Interviewer: Which surface of the target does this binder cover?

Designer: An arginine-rich patch on a helix-turn-helix domain-containing protein from Acetobacteraceae, spanning a helix, two strands and the turn between them. The 73-residue minibinder meets it with two helices and their connecting loop. All structures and binding changes here are computed, not measured at the bench.

Interviewer: The target sequence is: MTASTPPRRGAPARPPAKLLTIRQTAEILSVCDKTVRRLIAAEVLRALRVGRSLRVSEADLQVYLARCREGDTHVR

The starting binder is: PPAEVDRLIDNAIDIGEGIVDEIDRRVRAALGLPPQKEEEAPEPVPPEVQAAYNAAWNISFDTAREIRRRYYG

Predicted structure:
Amino acid sequence: MTASTPPRRGAPARPPAKLLTIRQTAEILSVCDKTVRRLIAAEVLRALRVGRSLRVSEADLQVYLARCREGDTHVR
Amino acid sequence: PPAEVDRLIDNAIDIGEGIVDEIDRRVRAALGLPPQKEEEAPEPVPPEVQAAYNAAWNISFDTAREIRRRYYG
């Protein structure tokens, strides 16, 4: 069985750039999809353009949230 | 009035989304391919097609930003 199928190359390097949809991003931020699209259009939230889709990486979402926590959005 | 401005911004974004959808539909029909499902992992497309999507997004986002700048900035 030495000729058995090797595993796909893709073990681990743990990258993460998990890409969120607009809906998933909106759920995390507790806003509607339209608000997320406004944030992307305003370049406040970075988005990736993959084919016809807009996606938000978890890293870029955390950057946005960190800016909110630093007082750029002091709502309390 | 701010509500009218927000509607204009949303309309600009919606128009861009519609253009991207129409480009995708036409390209896939020309290639005999089914529509891509939204829940699928996004796939890269040929550079010429990607440029068309990007142009639609750029026009839409630039329009929305210009509206915002005139009223809020």
């Amino acid at each position: 069985m030495t000729a058995s199928t090797p595993p796909r190359r893709g073990a681990p390097a743990r990258p993460p750039a998990k890409l969120l949809t607009i809906r998933q991003t909106a759920e995390i931020l507790s806003v509607c999809d339209k608000t997320v699209r406004r944030l992307i259009a305003a370049e406040v939230l970075r988005a990736l353009r993959v084919g016809r889709s807009l996606r938000v990486s978890e890293a870029d979402l955390q950057v946005y949230l960190a800016r909110c926590r630093e007082g750029d959005t002091h709502v309390r | 009035p701010p509500a009218e401005v927000d509607r204009l911004i949303d309309n600009a974004i919606d128009i861009g989304e519609g253009i991207v959808d129409e480009i995708d539909r036409r390209v896939r029909a020309a290639l005999g391919l089914p529509p891509q499902k939204e829940e699928e992992a996004p796939e890269p497309v040929p550079p010429e097609v990607q440029a068309a999507y990007n142009a639609a997004w750029n026009i839409s986002f630039d329009t929305a930003r210009e509206i915002r700048r005139r009223y809020y900035g």

Each round is compared with the reference, the best design so far. Do the binder swaps D to Q at position 14 and E to D at position 43 enhance affinity?

Designer: No, predicted affinity is comparable, so the reference stays. Position 14, in the first helix, loses its salt bridge to target K34, and loop position 43 stops grazing target G51. Neither contact seems essential.

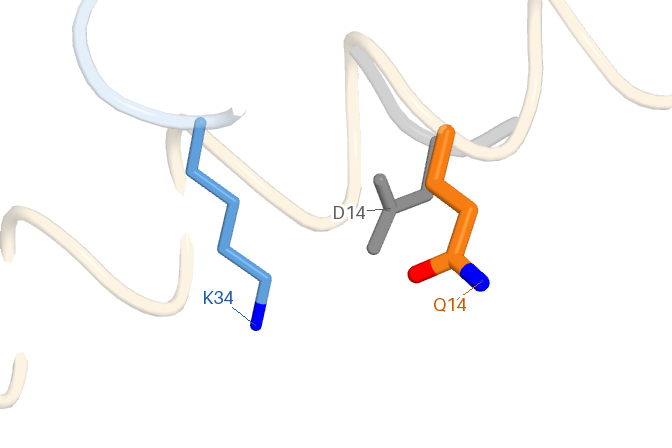
D to Q at position 14 beside target K34, with the old side chain gray, the new one orange and target residues blue. The close-ups each come from a single predicted structure, whose polar contacts are dashed; the discussion ignores those that don't recur across predictions.

Interviewer: How do D to W at position 6 and R to I at position 65 fare?

Designer: The pair probably underperforms the reference. Binder D6 brushes target R38, while R65, in the second helix, forms a salt bridge with target E43. The variant has no reliable modelled placement, so its contacts are unknown.

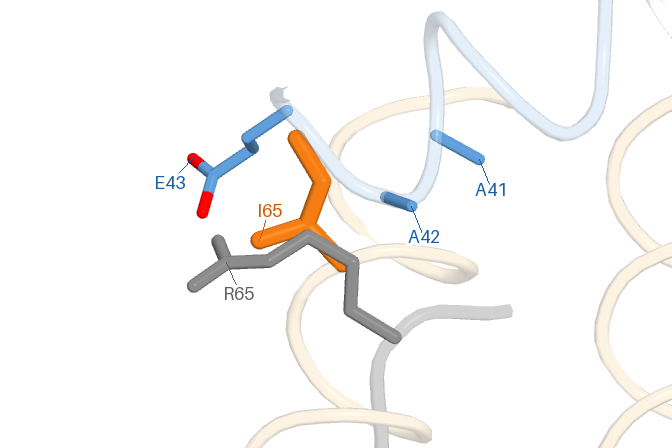
R to I at position 65, with target A41, A42 and E43.

Interviewer: With E to Q at position 17 and K to E at position 37, does binding drop?

Designer: No, predicted binding climbs, and this becomes the reference. Position 17 trades a salt bridge with target R37 for light contacts. In the binder's loop, E37 grazes target R52 and Q36 gains a backbone hydrogen bond to it. A more acidic loop may suit this basic surface, but neither swap is isolated.

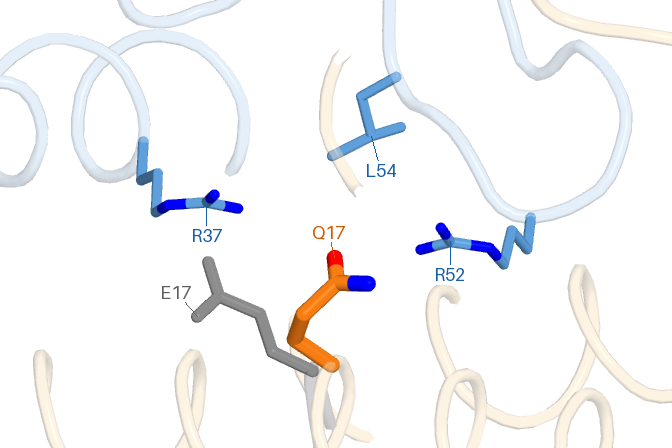
E to Q at position 17, with target R37, R52 and L54.

Interviewer: Should W to E at position 57 be carried forward?

Designer: No; it seems to undermine predicted binding. The tryptophan lies across target R49, R52, S53 and L54. Glutamate gains a salt bridge to R49 but leaves R52 and S53, and binder N54 loses its backbone hydrogen bond to R49. Charge apparently cannot replace the broad ring.

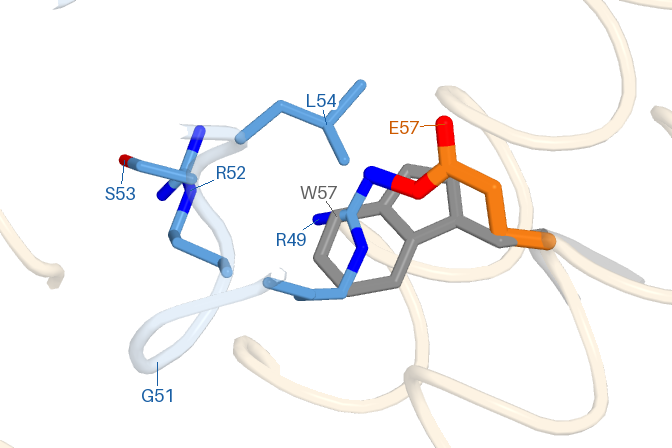
W to E at position 57, with target R49, R52, S53 and L54.

Interviewer: E to M at position 39 with Q to E at position 50: stronger or weaker?

Designer: Far weaker, by prediction. In the reference, binder E39 pairs with target R23, and binder Q50 hydrogen-bonds to the backbone of target G51. The variant cannot be placed reliably, and either swap could contribute.

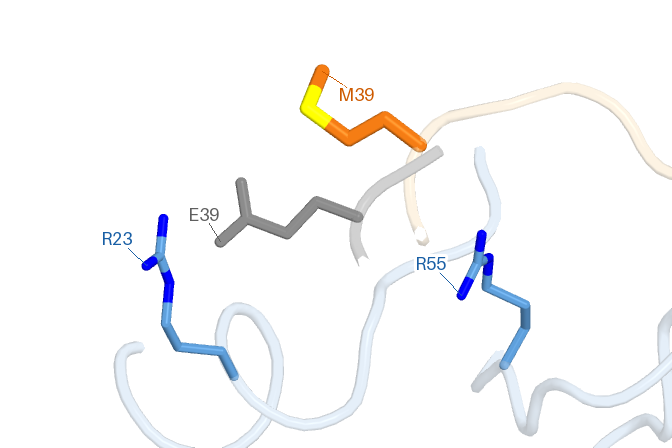
E to M at position 39, with target R23 and R55.

Interviewer: Do E to T at position 38 and Y to R at position 53 enhance affinity?

Designer: No, expected affinity is diminished. Binder T38 gains a backbone hydrogen bond to target R52, but position 53 stops resting against that arginine and keeps only target G51. Replacing an aromatic ring with a positive charge beside R52 may be the cost.

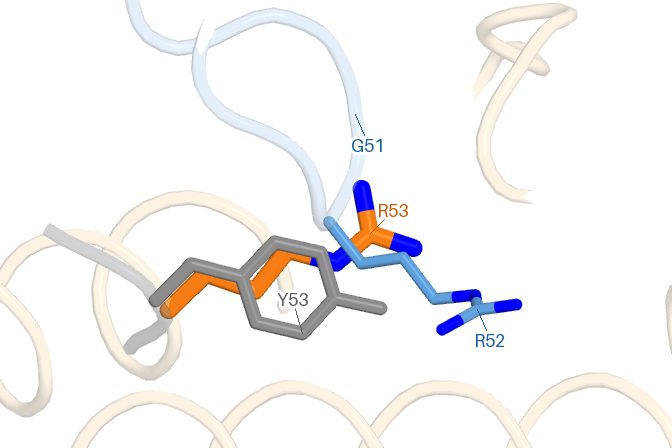
Y to R at position 53, with target G51 and R52.

Interviewer: How does Q to K at position 36 compare?

Designer: It probably matches the reference, which stays. Both residues make a backbone hydrogen bond to target R52, which may explain the tolerance.

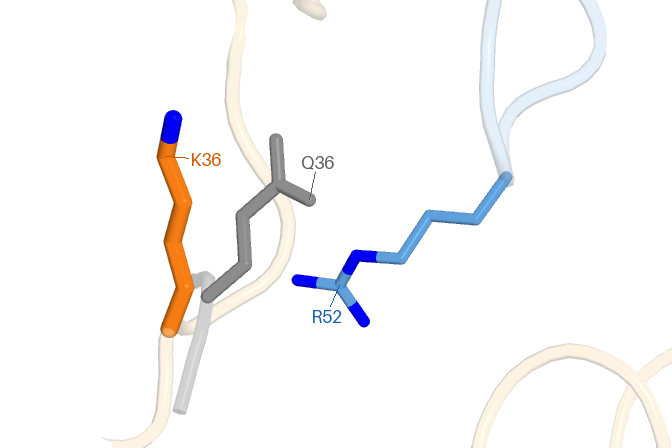
Q to K at position 36, with target R52.

Interviewer: Judge Q to E at position 50 alone: does binding drop?

Designer: Yes, predicted binding drops. The hydrogen bond and packing with target G51 vanish, leaving a glancing contact with target R49. Glutamine can donate a hydrogen bond to a backbone carbonyl and glutamate cannot, which is the likely reason.

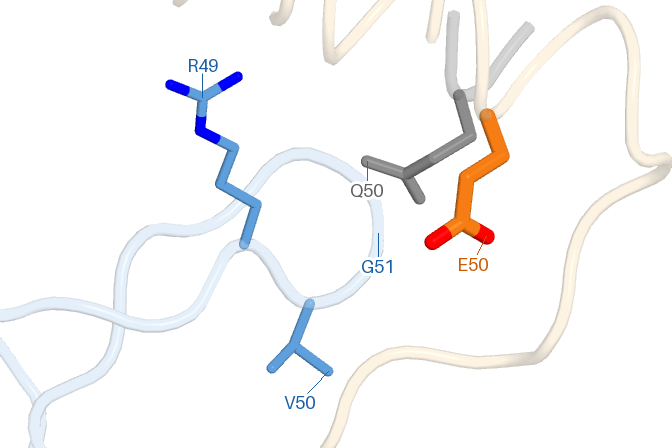
Q to E at position 50, with target R49, V50 and G51.

Interviewer: Should Q to E at position 17 and E to M at position 40 go in?

Designer: Optional; predicted binding seems unaffected, and they are left out. Position 17 recovers its salt bridge with target R37, and loop position 40 keeps its backbone hydrogen bond to target R55. The restored bridge brings no evident gain in this pairing.

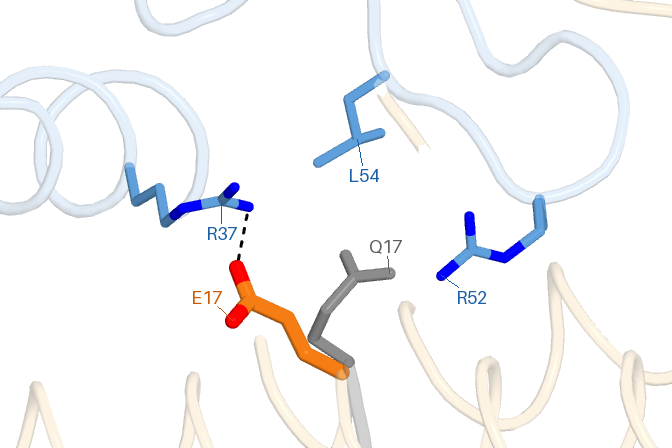
Q to E at position 17, with target R37, R52 and L54.

Interviewer: N to K at position 58: stronger or weaker?

Designer: Weaker, as modelled. Asparagine hydrogen-bonds to target R49, whereas lysine finds no lasting partner, and binder N54 loses its bond to R49 too. The arginine plausibly repels the new positive charge.

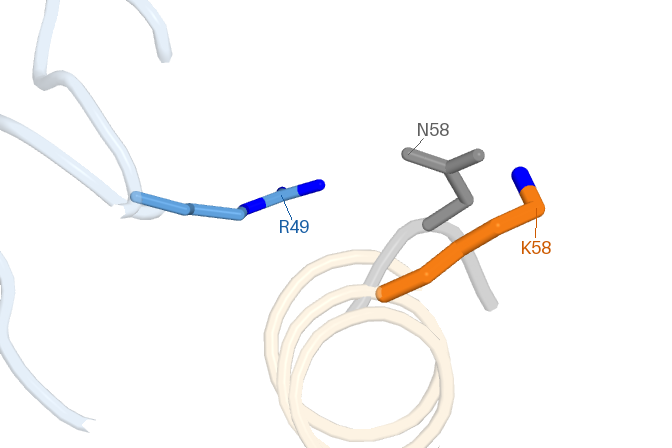
N to K at position 58, with target R49.

Interviewer: Is affinity enhanced by Q to A at position 36 and R to F at position 65?

Designer: No, computed affinity is diminished. Position 36 loses its backbone hydrogen bond to target R52. Phenylalanine sits against target A42 and E43 but cannot keep the salt bridge to E43. Either loss could matter.

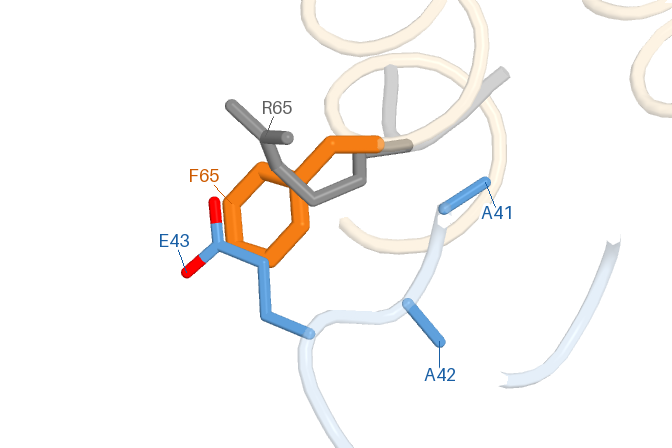
R to F at position 65, with target A41, A42 and E43.

Interviewer: How does V to Q at position 20 affect the binder?

Designer: It probably underperforms the reference by a wide margin. Valine, in the first helix, nestles against target R52, while the variant has no dependable placement. A compact nonpolar group may fit here better than a longer polar one.

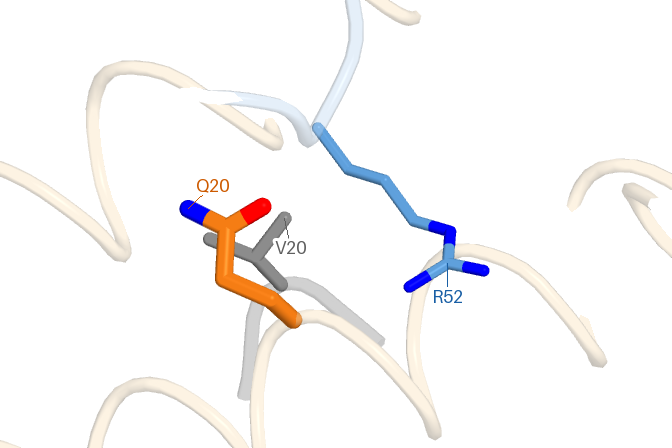
V to Q at position 20, with target R52.

Interviewer: With I to K at position 13 and R to M at position 65, does binding drop?

Designer: Yes, predicted binding drops steeply, with no trustworthy arrangement of the complex. Binder I13 lies against target R37, R38 and A41, so lysine would bring positive charge near two arginines. Methionine also cannot form the salt bridge to target E43, so both swaps may hurt.

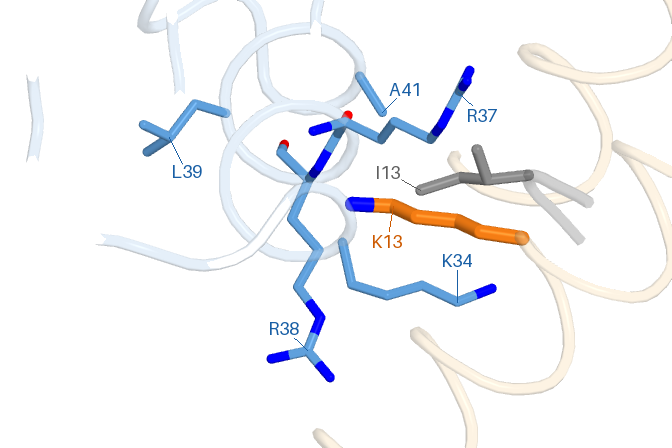
I to K at position 13, laid onto the earlier design's pose, with target R37, R38 and A41.

Interviewer: Should V to N at position 20 and Y to W at position 53 be kept?

Designer: No; they seem to undermine modelled binding. Tryptophan preserves the packing against target G51 and R52, but asparagine only skims R52. That suggests position 20, though contacts shift elsewhere too and the swaps are not separated.

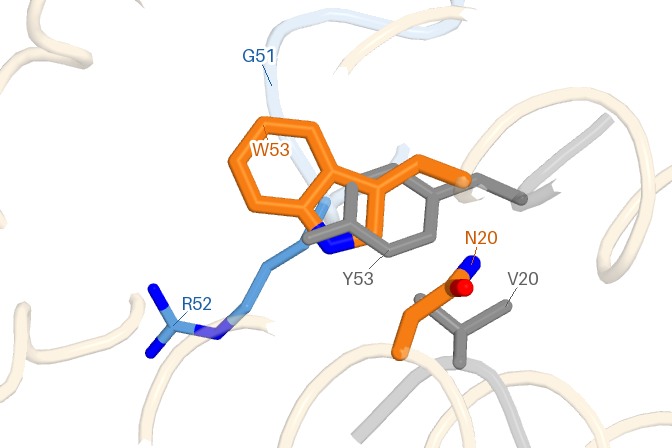
Y to W at position 53 and V to N at position 20, with target G51 and R52.

Interviewer: P to A at position 42: stronger or weaker?

Designer: Stronger, by prediction, and it becomes the reference. Both residues lie against target V50 and R55, so the contacts don't explain the gain. Removing proline's backbone constraint might let the loop settle better.

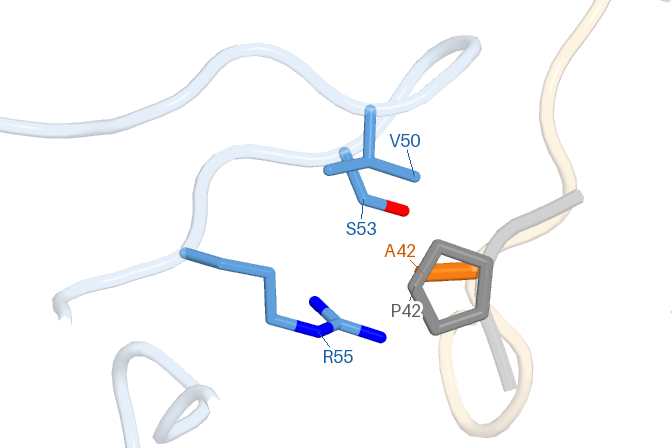
P to A at position 42, with target V50, S53 and R55.

Interviewer: Do D to W at position 10 and E to D at position 39 enhance affinity?

Designer: No, predicted affinity is diminished. Position 10 exchanges its salt bridge with target R38 for packing against target K34, T35 and R38, and position 39 loses its faint contacts. Binder D6 takes up the bridge, but binder R68 brings a like charge near R38, which may be unfavorable.

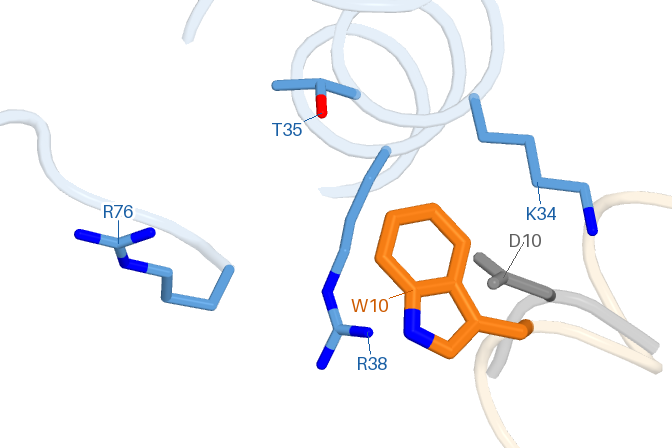
D to W at position 10, with target K34, T35, R38 and R76.

Interviewer: Evaluate P to G at position 1 with Q to E at position 17.

Designer: The pair probably underperforms the reference. Position 1 has no lasting target contact either way. Binder Q17 by now hydrogen-bonds to the backbone of target R52; glutamate bridges to target R37 instead, and binder R65 loses contacts around target A42. Since E17 appears earlier without a net penalty, any cost seems to depend on context.

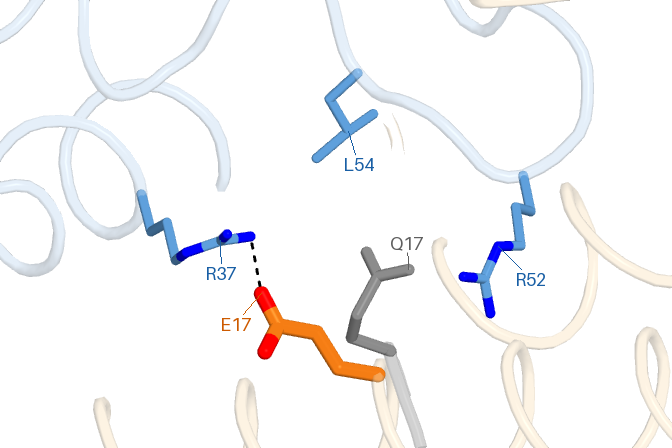
Q to E at position 17, with target R37, R52 and L54.

Interviewer: Judge D to Y at position 10 with D to N at position 14: does binding drop?

Designer: Yes, computed binding drops sharply, and the variant's placement is uncertain. Binder D10 pairs with target R38, while D14 has no stable partner in this reference. Removing two negative charges near a basic helix is a plausible cause.

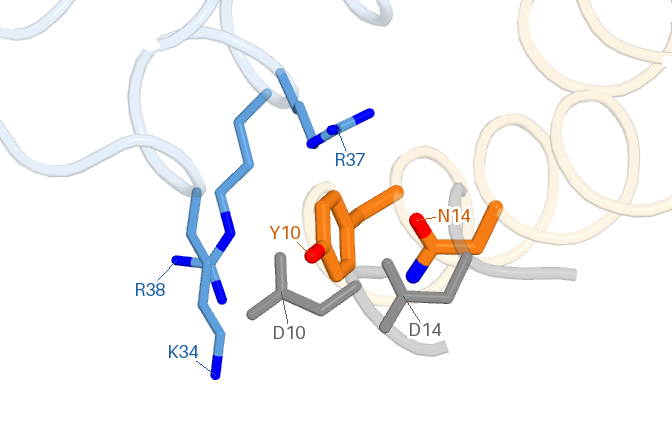
D to Y at position 10 and D to N at position 14, with target K34, R37 and R38.

Interviewer: Should T to I at position 63 and E to R at position 66 go in?

Designer: Yes; they seem to boost predicted binding, and both are kept. Neither position steadily touches the target before or after, so contacts offer no explanation. An effect on the binder's second helix is possible.

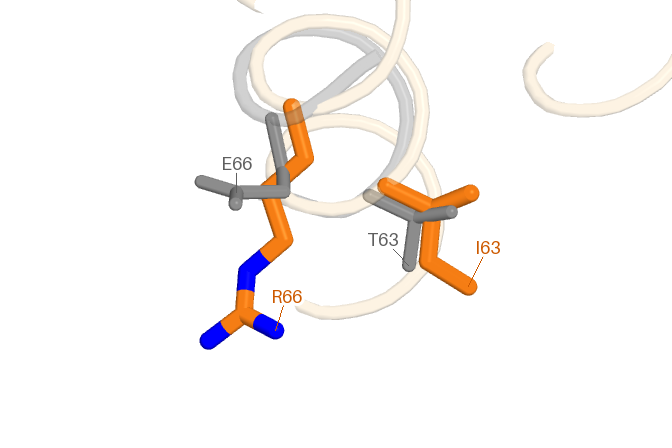
T to I at position 63 and E to R at position 66, with no target residue close enough to draw.

Interviewer: Which design is best overall?

Designer: That one, which is predicted to bind far better than the start. It carries E to Q at position 17, K to E at position 37, P to A at position 42, T to I at position 63 and E to R at position 66.

Its sequence is: PPAEVDRLIDNAIDIGQGIVDEIDRRVRAALGLPPQEEEEAAEPVPPEVQAAYNAAWNISFDIARRIRRRYYG

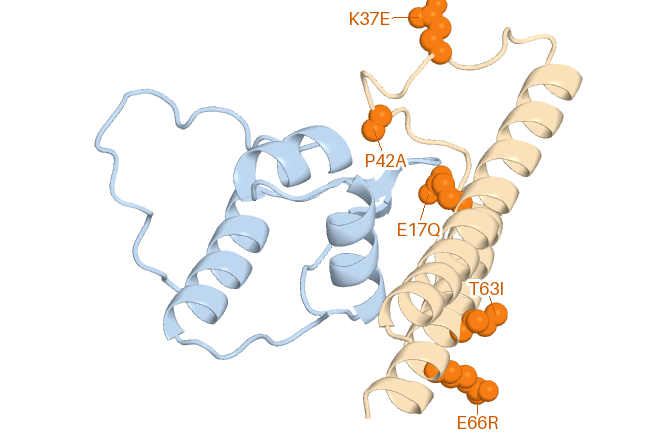
The final complex, with the target pale blue, the binder pale orange and side chains that differ from the start as orange spheres.

Interviewer: What does this target want from a binder?

Designer: Against the target's helix, the predictions favor an acid at binder position 10 and a nonpolar side chain at 13, with arginine at 65 reaching target E43, though that evidence comes from paired swaps. Around the target's turn, they favor compact, nonpolar V20, aromatic rings at 53 and 57, and neutral amides at 50 and 58 to hydrogen-bond with target G51 and R49. In the loop, they prefer alanine to proline at 42. Binder D21 and D24 form salt bridges with target R52, and binder F61 covers target I40 and A41, but those positions are untested.

The predictions disfavor polar residues at 20, glutamate at 50 or 57, and new positive charges beside the target's arginines. Even on this basic surface, an added salt bridge does not seem worth the loss of good packing or a backbone hydrogen bond.